# A minibinder on the helices of a hemerythrin-like domain

Our target is a hemerythrin-like domain-containing protein from Actinomycetota: MTTSHRTTPDDPGAARAATAVEEPPLDALLRQRRASMRAAMGRFEDAVAAPVREDPAAWVARVAARTAVLRDVVAEHLDGTEGRHGYYAGLIAEAPRLSRAVERLVAEHRRIEAALEDVAVLVGRTLVDRSAADPLREKATELLVLLARHRQHGSDLLWEAYGFDVGGES

We start from this 68-residue minibinder: GKVDVSFDGKNFTFEYEYKGEKLKIIIPKKKFSEFLVLIADIQPKAKSEEEFHEALLEVVKKIEKLQQ

Folding the sequences together gives this model.
Amino acid sequence: MTTSHRTTPDDPGAARAATAVEEPPLDALLRQRRASMRAAMGRFEDAVAAPVREDPAAWVARVAARTAVLRDVVAEHLDGTEGRHGYYAGLIAEAPRLSRAVERLVAEHRRIEAALEDVAVLVGRTLVDRSAADPLREKATELLVLLARHRQHGSDLLWEAYGFDVGGES
Amino acid sequence: GKVDVSFDGKNFTFEYEYKGEKLKIIIPKKKFSEFLVLIADIQPKAKSEEEFHEALLEVVKKIEKLQQ
């Protein structure tokens, strides 16, 4: 937690910008968001991979919690990319040659959303009926593959557009 | 208990039946993960299917009031 602001009196919005700048540079912001996604994916993967037989109720409860976090992080990603103030629009304006690559990424967003919805359905079922645990694990694995591929394609886009090496391979 | 969960593109529907008693709740997409976490919290604490059913009814009643 930052404890104080160093901004001058002529910057009345400084309370929300705890650093010296109101917005971090684009590459730093993207690295932060990708790190948050990687962390949420890792925690979700760990929950899904854990043994079910010892305590099925605890297993599905943990998967439910990690699904909620992953959904929030995916929603933030969609907002920051294709959303109203997301960076895809500016990227296409500056580099129209990349518009098809962006279209592919947006299509991947729809597949990721659908997989998240399928996981949520299966979590709801598994919370009551443990026979849905295997289908849940299968769909969760599919979602993780979709996310990993999407992160690679996003990294490729940023390299082509800006020369950013954002890393973040899962 | 019997459970059914479905998604229609906008809302999730959670249905549960226990000993002939049915409950159904429709929850917006953005809120469903939070609902699931609430269910997950009562599940390991319930010592029987009867106790789970009673706790689930309380969660559903609270959420239905918040959606009005």
């Amino acid at each position: 937690m930052t404890t104080s602001h160093r901004t001058t009196p002529d910057d009345p919005g400084a309370a929300r910008a705890a650093t010296a700048v109101e917005e971090p540079p684009l590459d730093a912001l993207l690295r932060q968001r990708r790190a948050s996604m990687r962390a949420a994916m890792g925690r979700f993967e760990d929950a899904v991979a854990a043994p079910v037989r010892e305590d099925p109720a605890a297993w599905v409860a943990r998967v439910a919690a990690r699904t909620a976090v992953l959904r929030d992080v995916v929603a933030e990603h969609l907002d920051g990319t294709e959303g109203r103030h997301g960076y895809y629009a500016g990227l296409i304006a500056e580099a129209p040659r990349l518009s098809r690559a962006v279209e592919r990424l947006v299509a991947e967003h729809r597949r990721i959303e659908a997989a998240l919805e399928d996981v949520a359905v299966l979590v709801g079922r598994t919370l009551v009926d443990r026979s849905a645990a295997d289908p849940l694990r299968e769909k969760a694995t599919e979602l993780l593959v979709l996310l990993a591929r999407h992160r690679q394609h996003g990294s490729d886009l940023l390299w082509e557009a800006y020369g950013f090496d954002v890393g973040g391979e899962s | 208990g019997k459970v059914d969960v479905s998604f229609d593109g906008k809302n999730f529907t959670f249905e549960y039946e226990y000993k002939g008693e049915k409950l159904k709740i429709i929850i917006p997409k953005k809120k469903f993960s939070e609902f699931l976490v609430l269910i997950a919290d009562i599940q390991p604490k319930a010592k029987s299917e009867e106790e789970f059913h009673e706790a689930l009814l309380e969660v559903v009643k609270k959420i239905e009031k918040l959606q009005q």

The site is mostly helical. One stretch of the target presents A57, A61, A68 and R71. Another runs from acidic E113 and E117, through nonpolar A120, V121 and V123, to R125, L127 and V128, with R130 in a loop beyond. The binder covers this surface with two strands and two helices.

Every structure and outcome here comes from prediction, and none from measurement. Each trial modifies the best design so far, which we call the template, and is compared with it.

## The first helix and the neighboring strand

Trial 1 combines V3A and A40F, and what this does to predicted binding is reduce it sharply. In the template, binder V3 rests against target R125 and V128, and binder A40 meets target A61. The variant has no reliable placement on the target. Phenylalanine may crowd a close approach between helices, or alanine may leave the strand short of contact. We keep the template.

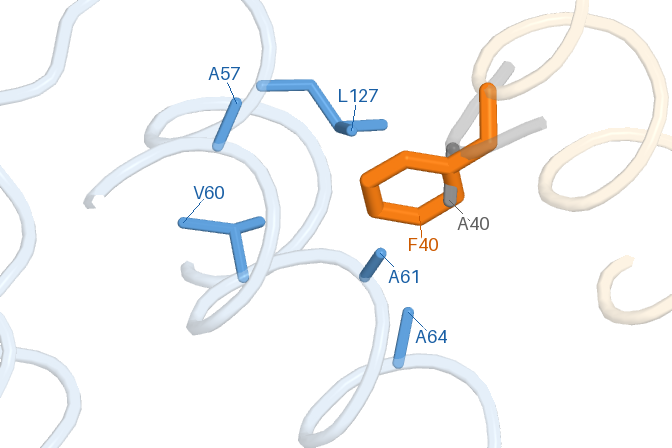
A40F near target A57, V60, A61, A64 and L127, with the old side chain gray, the new one orange and target residues blue. Here and below, any dashes link polar atoms that lie close in one sampled model; the description keeps to bonds found in a majority of the models.

If the binder takes K29E and L36F, in trial 2, its complex is expected to form far less readily. Binder K29 pairs with target E113 and E117, so glutamate would turn attraction into repulsion. Binder L36 fits among target A120, V123 and L127, where a rigid ring may be awkward. No dependable complex emerges, and either substitution could be responsible.

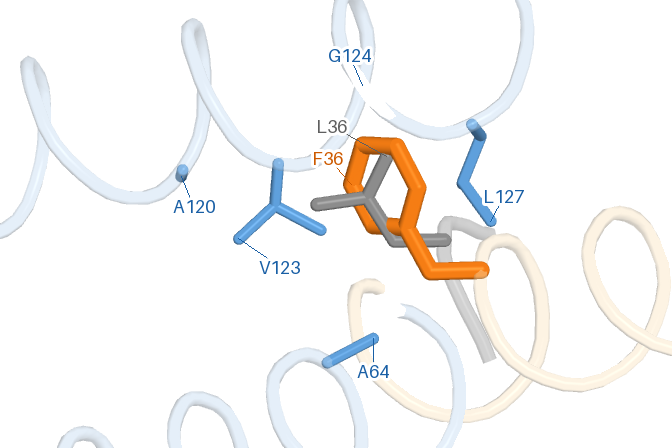
L36F beside target A64, A120, V123, G124 and L127.

Trial 3 brings I39V and Q43R, and the predicted effect is favorable. The smaller valine keeps its contact with target L127. Binder Q43 lies against target A57 and hydrogen-bonds to R130. Arginine keeps the A57 contact, lies along L127 and R130, and hydrogen-bonds to the L127 backbone. That reach plausibly outweighs having two positive charges close together. The strands also adjust, with binder V3 gaining a backbone hydrogen bond to target D129 as binder V5 loses its own to R125. Both substitutions enter the template.

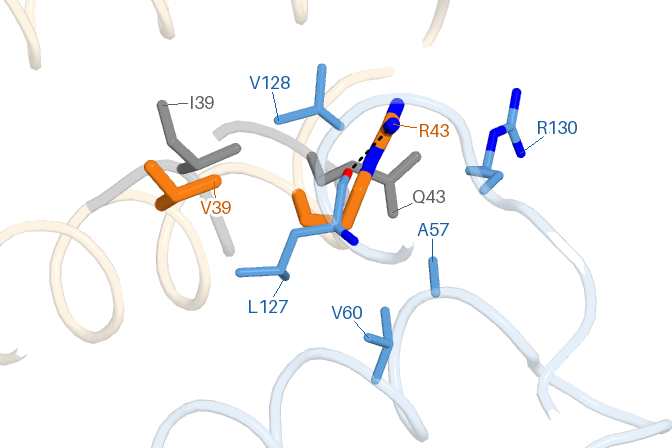
Q43R and I39V with target A57, V60, L127, V128 and R130.

What F7I and P44L do to modelled binding, in trial 4, is improve it. Isoleucine keeps the phenylalanine's contact with target E117 and adds V121. Proline at binder position 44 touches target A61, while leucine covers A58 too, a sensible match for small nonpolar residues. Binder D4 gains a salt bridge to target R125, and binder V5 recovers its backbone bond there, as the D129 contacts go. We cannot divide the credit, and we carry both forward.

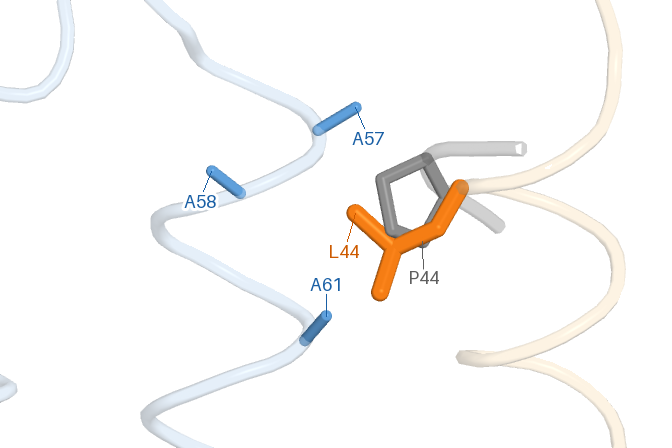
P44L against target A57, A58 and A61.

## Where the two binder helices meet the target

With L44W and F52Q, in trial 5, the complex is predicted to form much less readily. Tryptophan may be too large for the place where binder L44 covers target A58 and A61. Glutamine removes the nonpolar ring that binder F52 sets against target V128. These remain guesses, since the variant finds no convincing position.

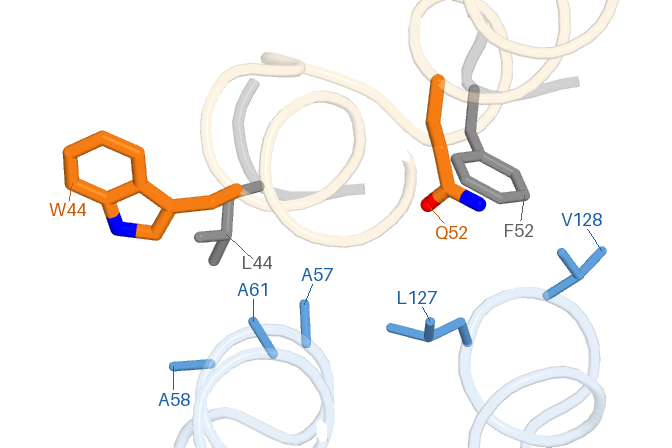
L44W and F52Q around target A57, A58, A61, L127 and V128.

In trial 6, the computed effect of D4V, L36A and R43M is strongly detrimental. Valine cannot form the salt bridge to target R125, and alanine withdraws much of the side chain facing target A120, V123 and L127. Methionine cannot replace the hydrogen bonds that binder R43 now makes to the backbone of target L127 and V128. The placement is too uncertain to tell which loss matters.

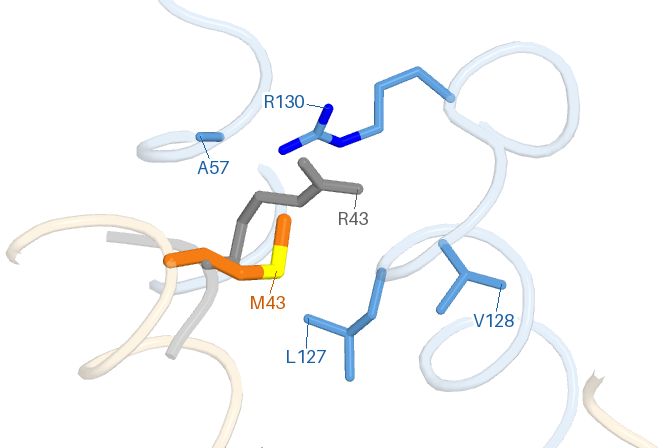
R43M next to target A57, L127, V128 and R130.

Trial 7 pairs V37W with L56A, and what they do to predicted binding is reduce it. Binder V37 only grazes target A64, A65 and A68, whereas tryptophan settles against A65 and A68. Meanwhile, position 56 loses its faint contact with target V128, and binder F12 leaves target E117. Perhaps the leucine supports the binder's own fold, but the contacts give no clear explanation. The template stands.

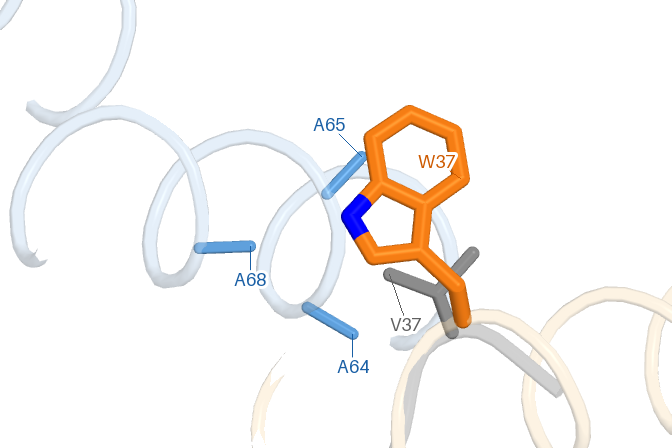
V37W facing target A64, A65 and A68.

If we make K30Q, L36Y and R43W, in trial 8, the complex is expected to form far less readily, and no trustworthy arrangement appears. Binder K30 only brushes target R71, so the other two are likelier causes. Tyrosine brings bulk and a hydroxyl to the nonpolar patch around target V123, and tryptophan is unlikely to reproduce arginine's bonds to the target backbone. Position 36 has now been larger and smaller, always alongside other substitutions, which hints at a need for leucine's shape.

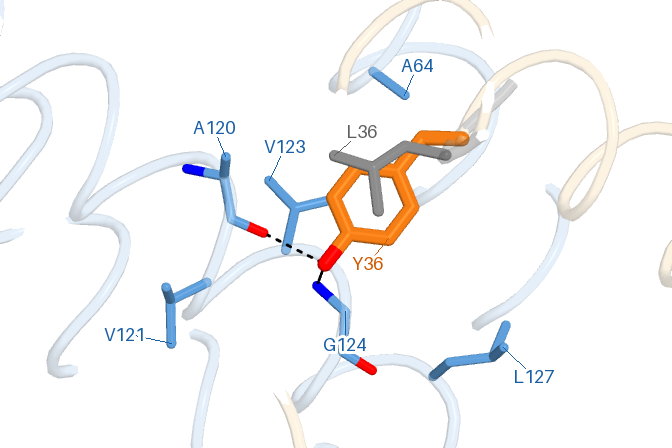
L36Y among target A64, A120, V121, V123, G124 and L127.

## The strands and the rim

For trial 9 we have I7F, E50K and H53N, and their predicted effect is favorable. The restored phenylalanine touches target E117 and gives up V121. Binder position 50 has no lasting target contact with either charge, and position 53 just skims target V128 before and after. Elsewhere, binder V3 regains target R125 and binder S33 regains its hydrogen bond to target R71. Binder K29 switches from target E117 to E113, and binder L36 loses target L127.

The substituted residues' own contacts do not explain the gain. All three go into the template, and the reversal at position 7 suggests that P44L may have been the useful half of trial 4.

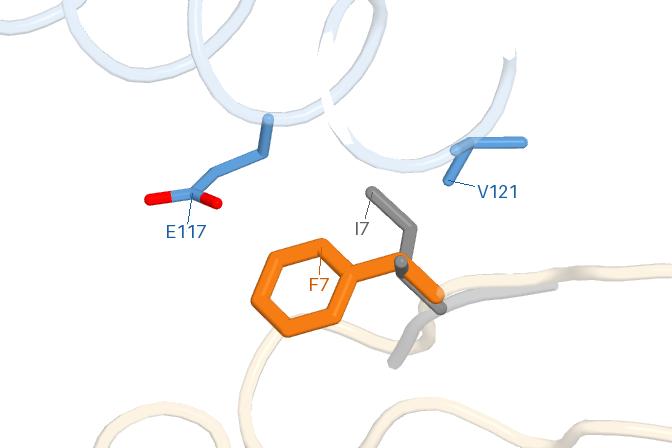
I7F beside target E117 and V121.

What A40K and N53T do to computed binding, in trial 10, is reduce it greatly, leaving no credible complex. Binder N53 is marginal at target V128, so suspicion falls on position 40. Lysine, like the earlier phenylalanine, probably needs more room than there is opposite target A61.

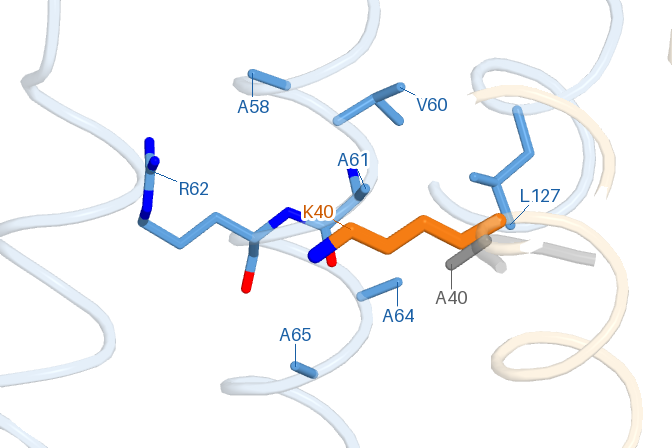
A40K overlaid on the template's pose, near target A58, V60, A61, R62, A64, A65 and L127.

Given F7A, F12Y and F52H, in trial 11, the complex is predicted to form much less readily. Alanine removes the ring lying on target E117. Tyrosine adds a hydroxyl where binder F12 meets target E117, A120 and V121, and histidine offers target V128 a more polar partner. Each could weaken the packing, though no reliable structure shows which does.

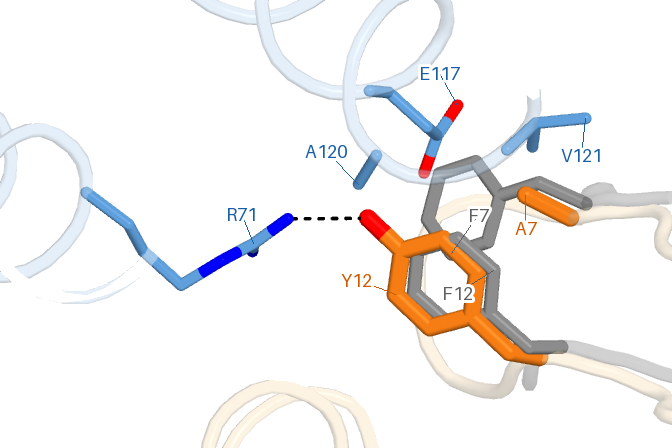
F12Y and F7A with target R71, E117, A120 and V121.

The modelled effect of V3Y and V39Y, in trial 12, is severely detrimental. Binder V3 sits against target R125 and V128, and binder V39 against target L127. Tyrosines may not fit where these compact side chains do, and the variant cannot be placed with any certainty.

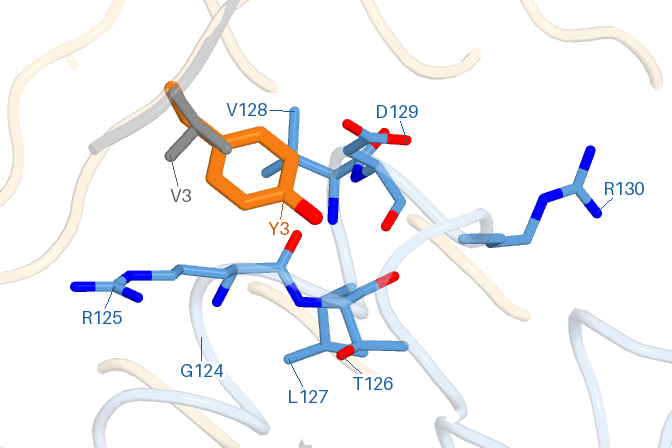
V3Y overlaid on the template's pose, along target G124 through R130.

## Charged and polar partners

Trial 13 introduces F32E, S33K and L44F, and what they do to predicted binding is reduce it sharply. Glutamate trades the phenylalanine's packing on target A120 for a salt bridge to R71. Lysine stays against target A68 but exchanges the serine's hydrogen bond to R71 for a salt bridge to D72. Position 44 loses its hold on target A58 and A61, binder F12 leaves target E117, and binder K29 loses target R71 and E113. The new charge pairs apparently cannot make up for these losses.

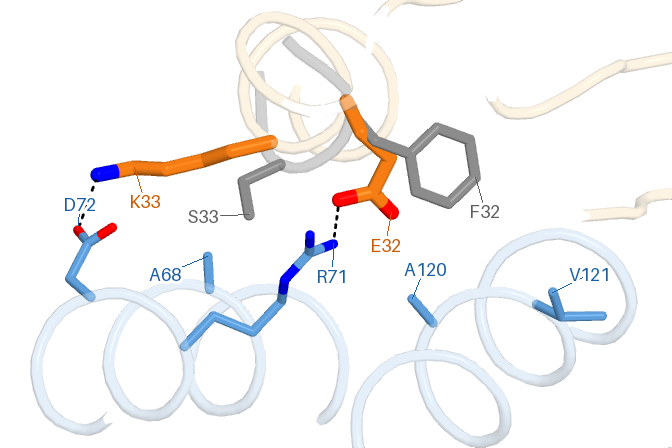
S33K and F32E near target A68, R71, D72, A120 and V121.

With D4S, S6T and E49D, in trial 14, the complex is expected to form about as readily. Serine gives up the salt bridge to target R125, and position 6 still only grazes target V121. Aspartate preserves the glutamate's salt bridge to target R130, although binder R43 stops lying against that residue. The R125 bridge therefore looks dispensable. We leave the template unchanged.

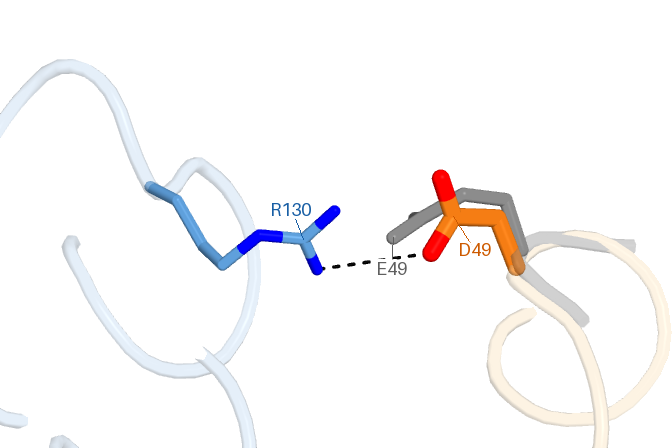
E49D opposite target R130.

In trial 15, the predicted effect of V5T and A40E is strongly detrimental, and no dependable placement results. Threonine has valine's shape but puts a hydroxyl where binder V5 packs against target V121, G124 and R125. Glutamate is another larger residue facing target A61, consistent with crowding at position 40, though that position is never changed alone.

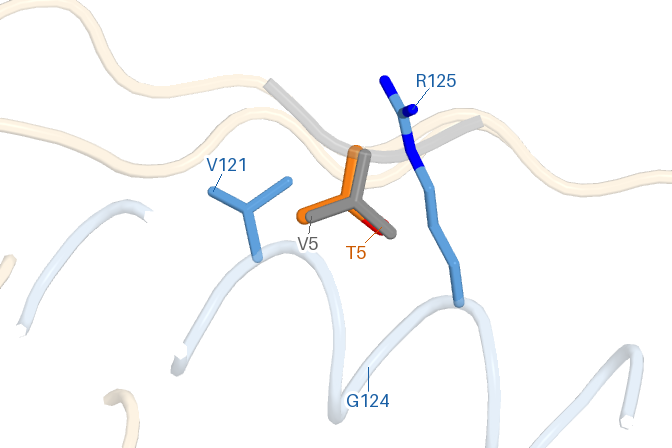
V5T against target V121, G124 and R125.

What K29R and E49R do to computed binding, in trial 16, is essentially nothing. Arginine 29 keeps the lysine's backbone hydrogen bond with target R71 and salt bridge to E113. It adds a bridge to target E117, but also brings its charge near R71. Position 49 loses its bridge to target R130. Binder L36 regains target L127, while binder F14 and R43 lose interactions with target V128. Gains and losses may cancel, and we keep the template.

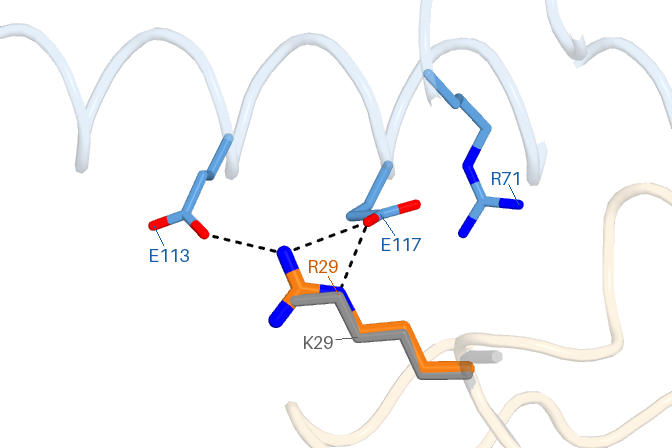
K29R with target R71, E113 and E117.

## The whole interface

The best design comes from trial 9 and carries I39V, Q43R, P44L, E50K and H53N. It is predicted to bind far better than the start, with a confidently modelled interface.

Its sequence is: GKVDVSFDGKNFTFEYEYKGEKLKIIIPKKKFSEFLVLVADIRLKAKSEKEFNEALLEVVKKIEKLQQ

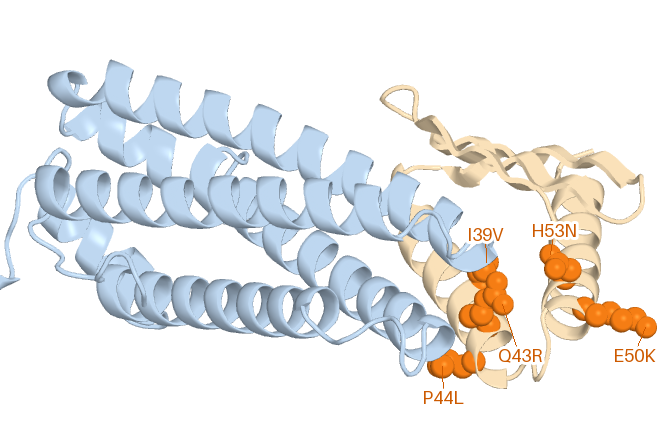
The final complex, with the target pale blue, the binder pale orange and side chains that differ from the start as orange spheres.

So what does this target want? Because substitutions come in groups, these preferences are inferences. The predictions favor closely fitted nonpolar side chains over the target surface from A120 to V128: binder V3, V5, L36 and V39, with phenylalanines at 12, 32 and 52. Binder F7 covers target E117, and F14 and Y16 join in around target V128. Opposite target A61, the predictions favor alanine at binder position 40 and leucine at 44.

Among polar residues, they favor arginine at binder position 43, reaching the backbone of target L127 and V128, and serine at 33, beside target R71. Lysine or arginine at 29 suits target E113 and E117. The salt bridges from binder positions 4 and 49 appear more negotiable.

The predictions argue against enlarging position 40, placing aromatic rings at 3, 36, 39 or 44, and trading nonpolar packing for polar or charged groups, even when new salt bridges result.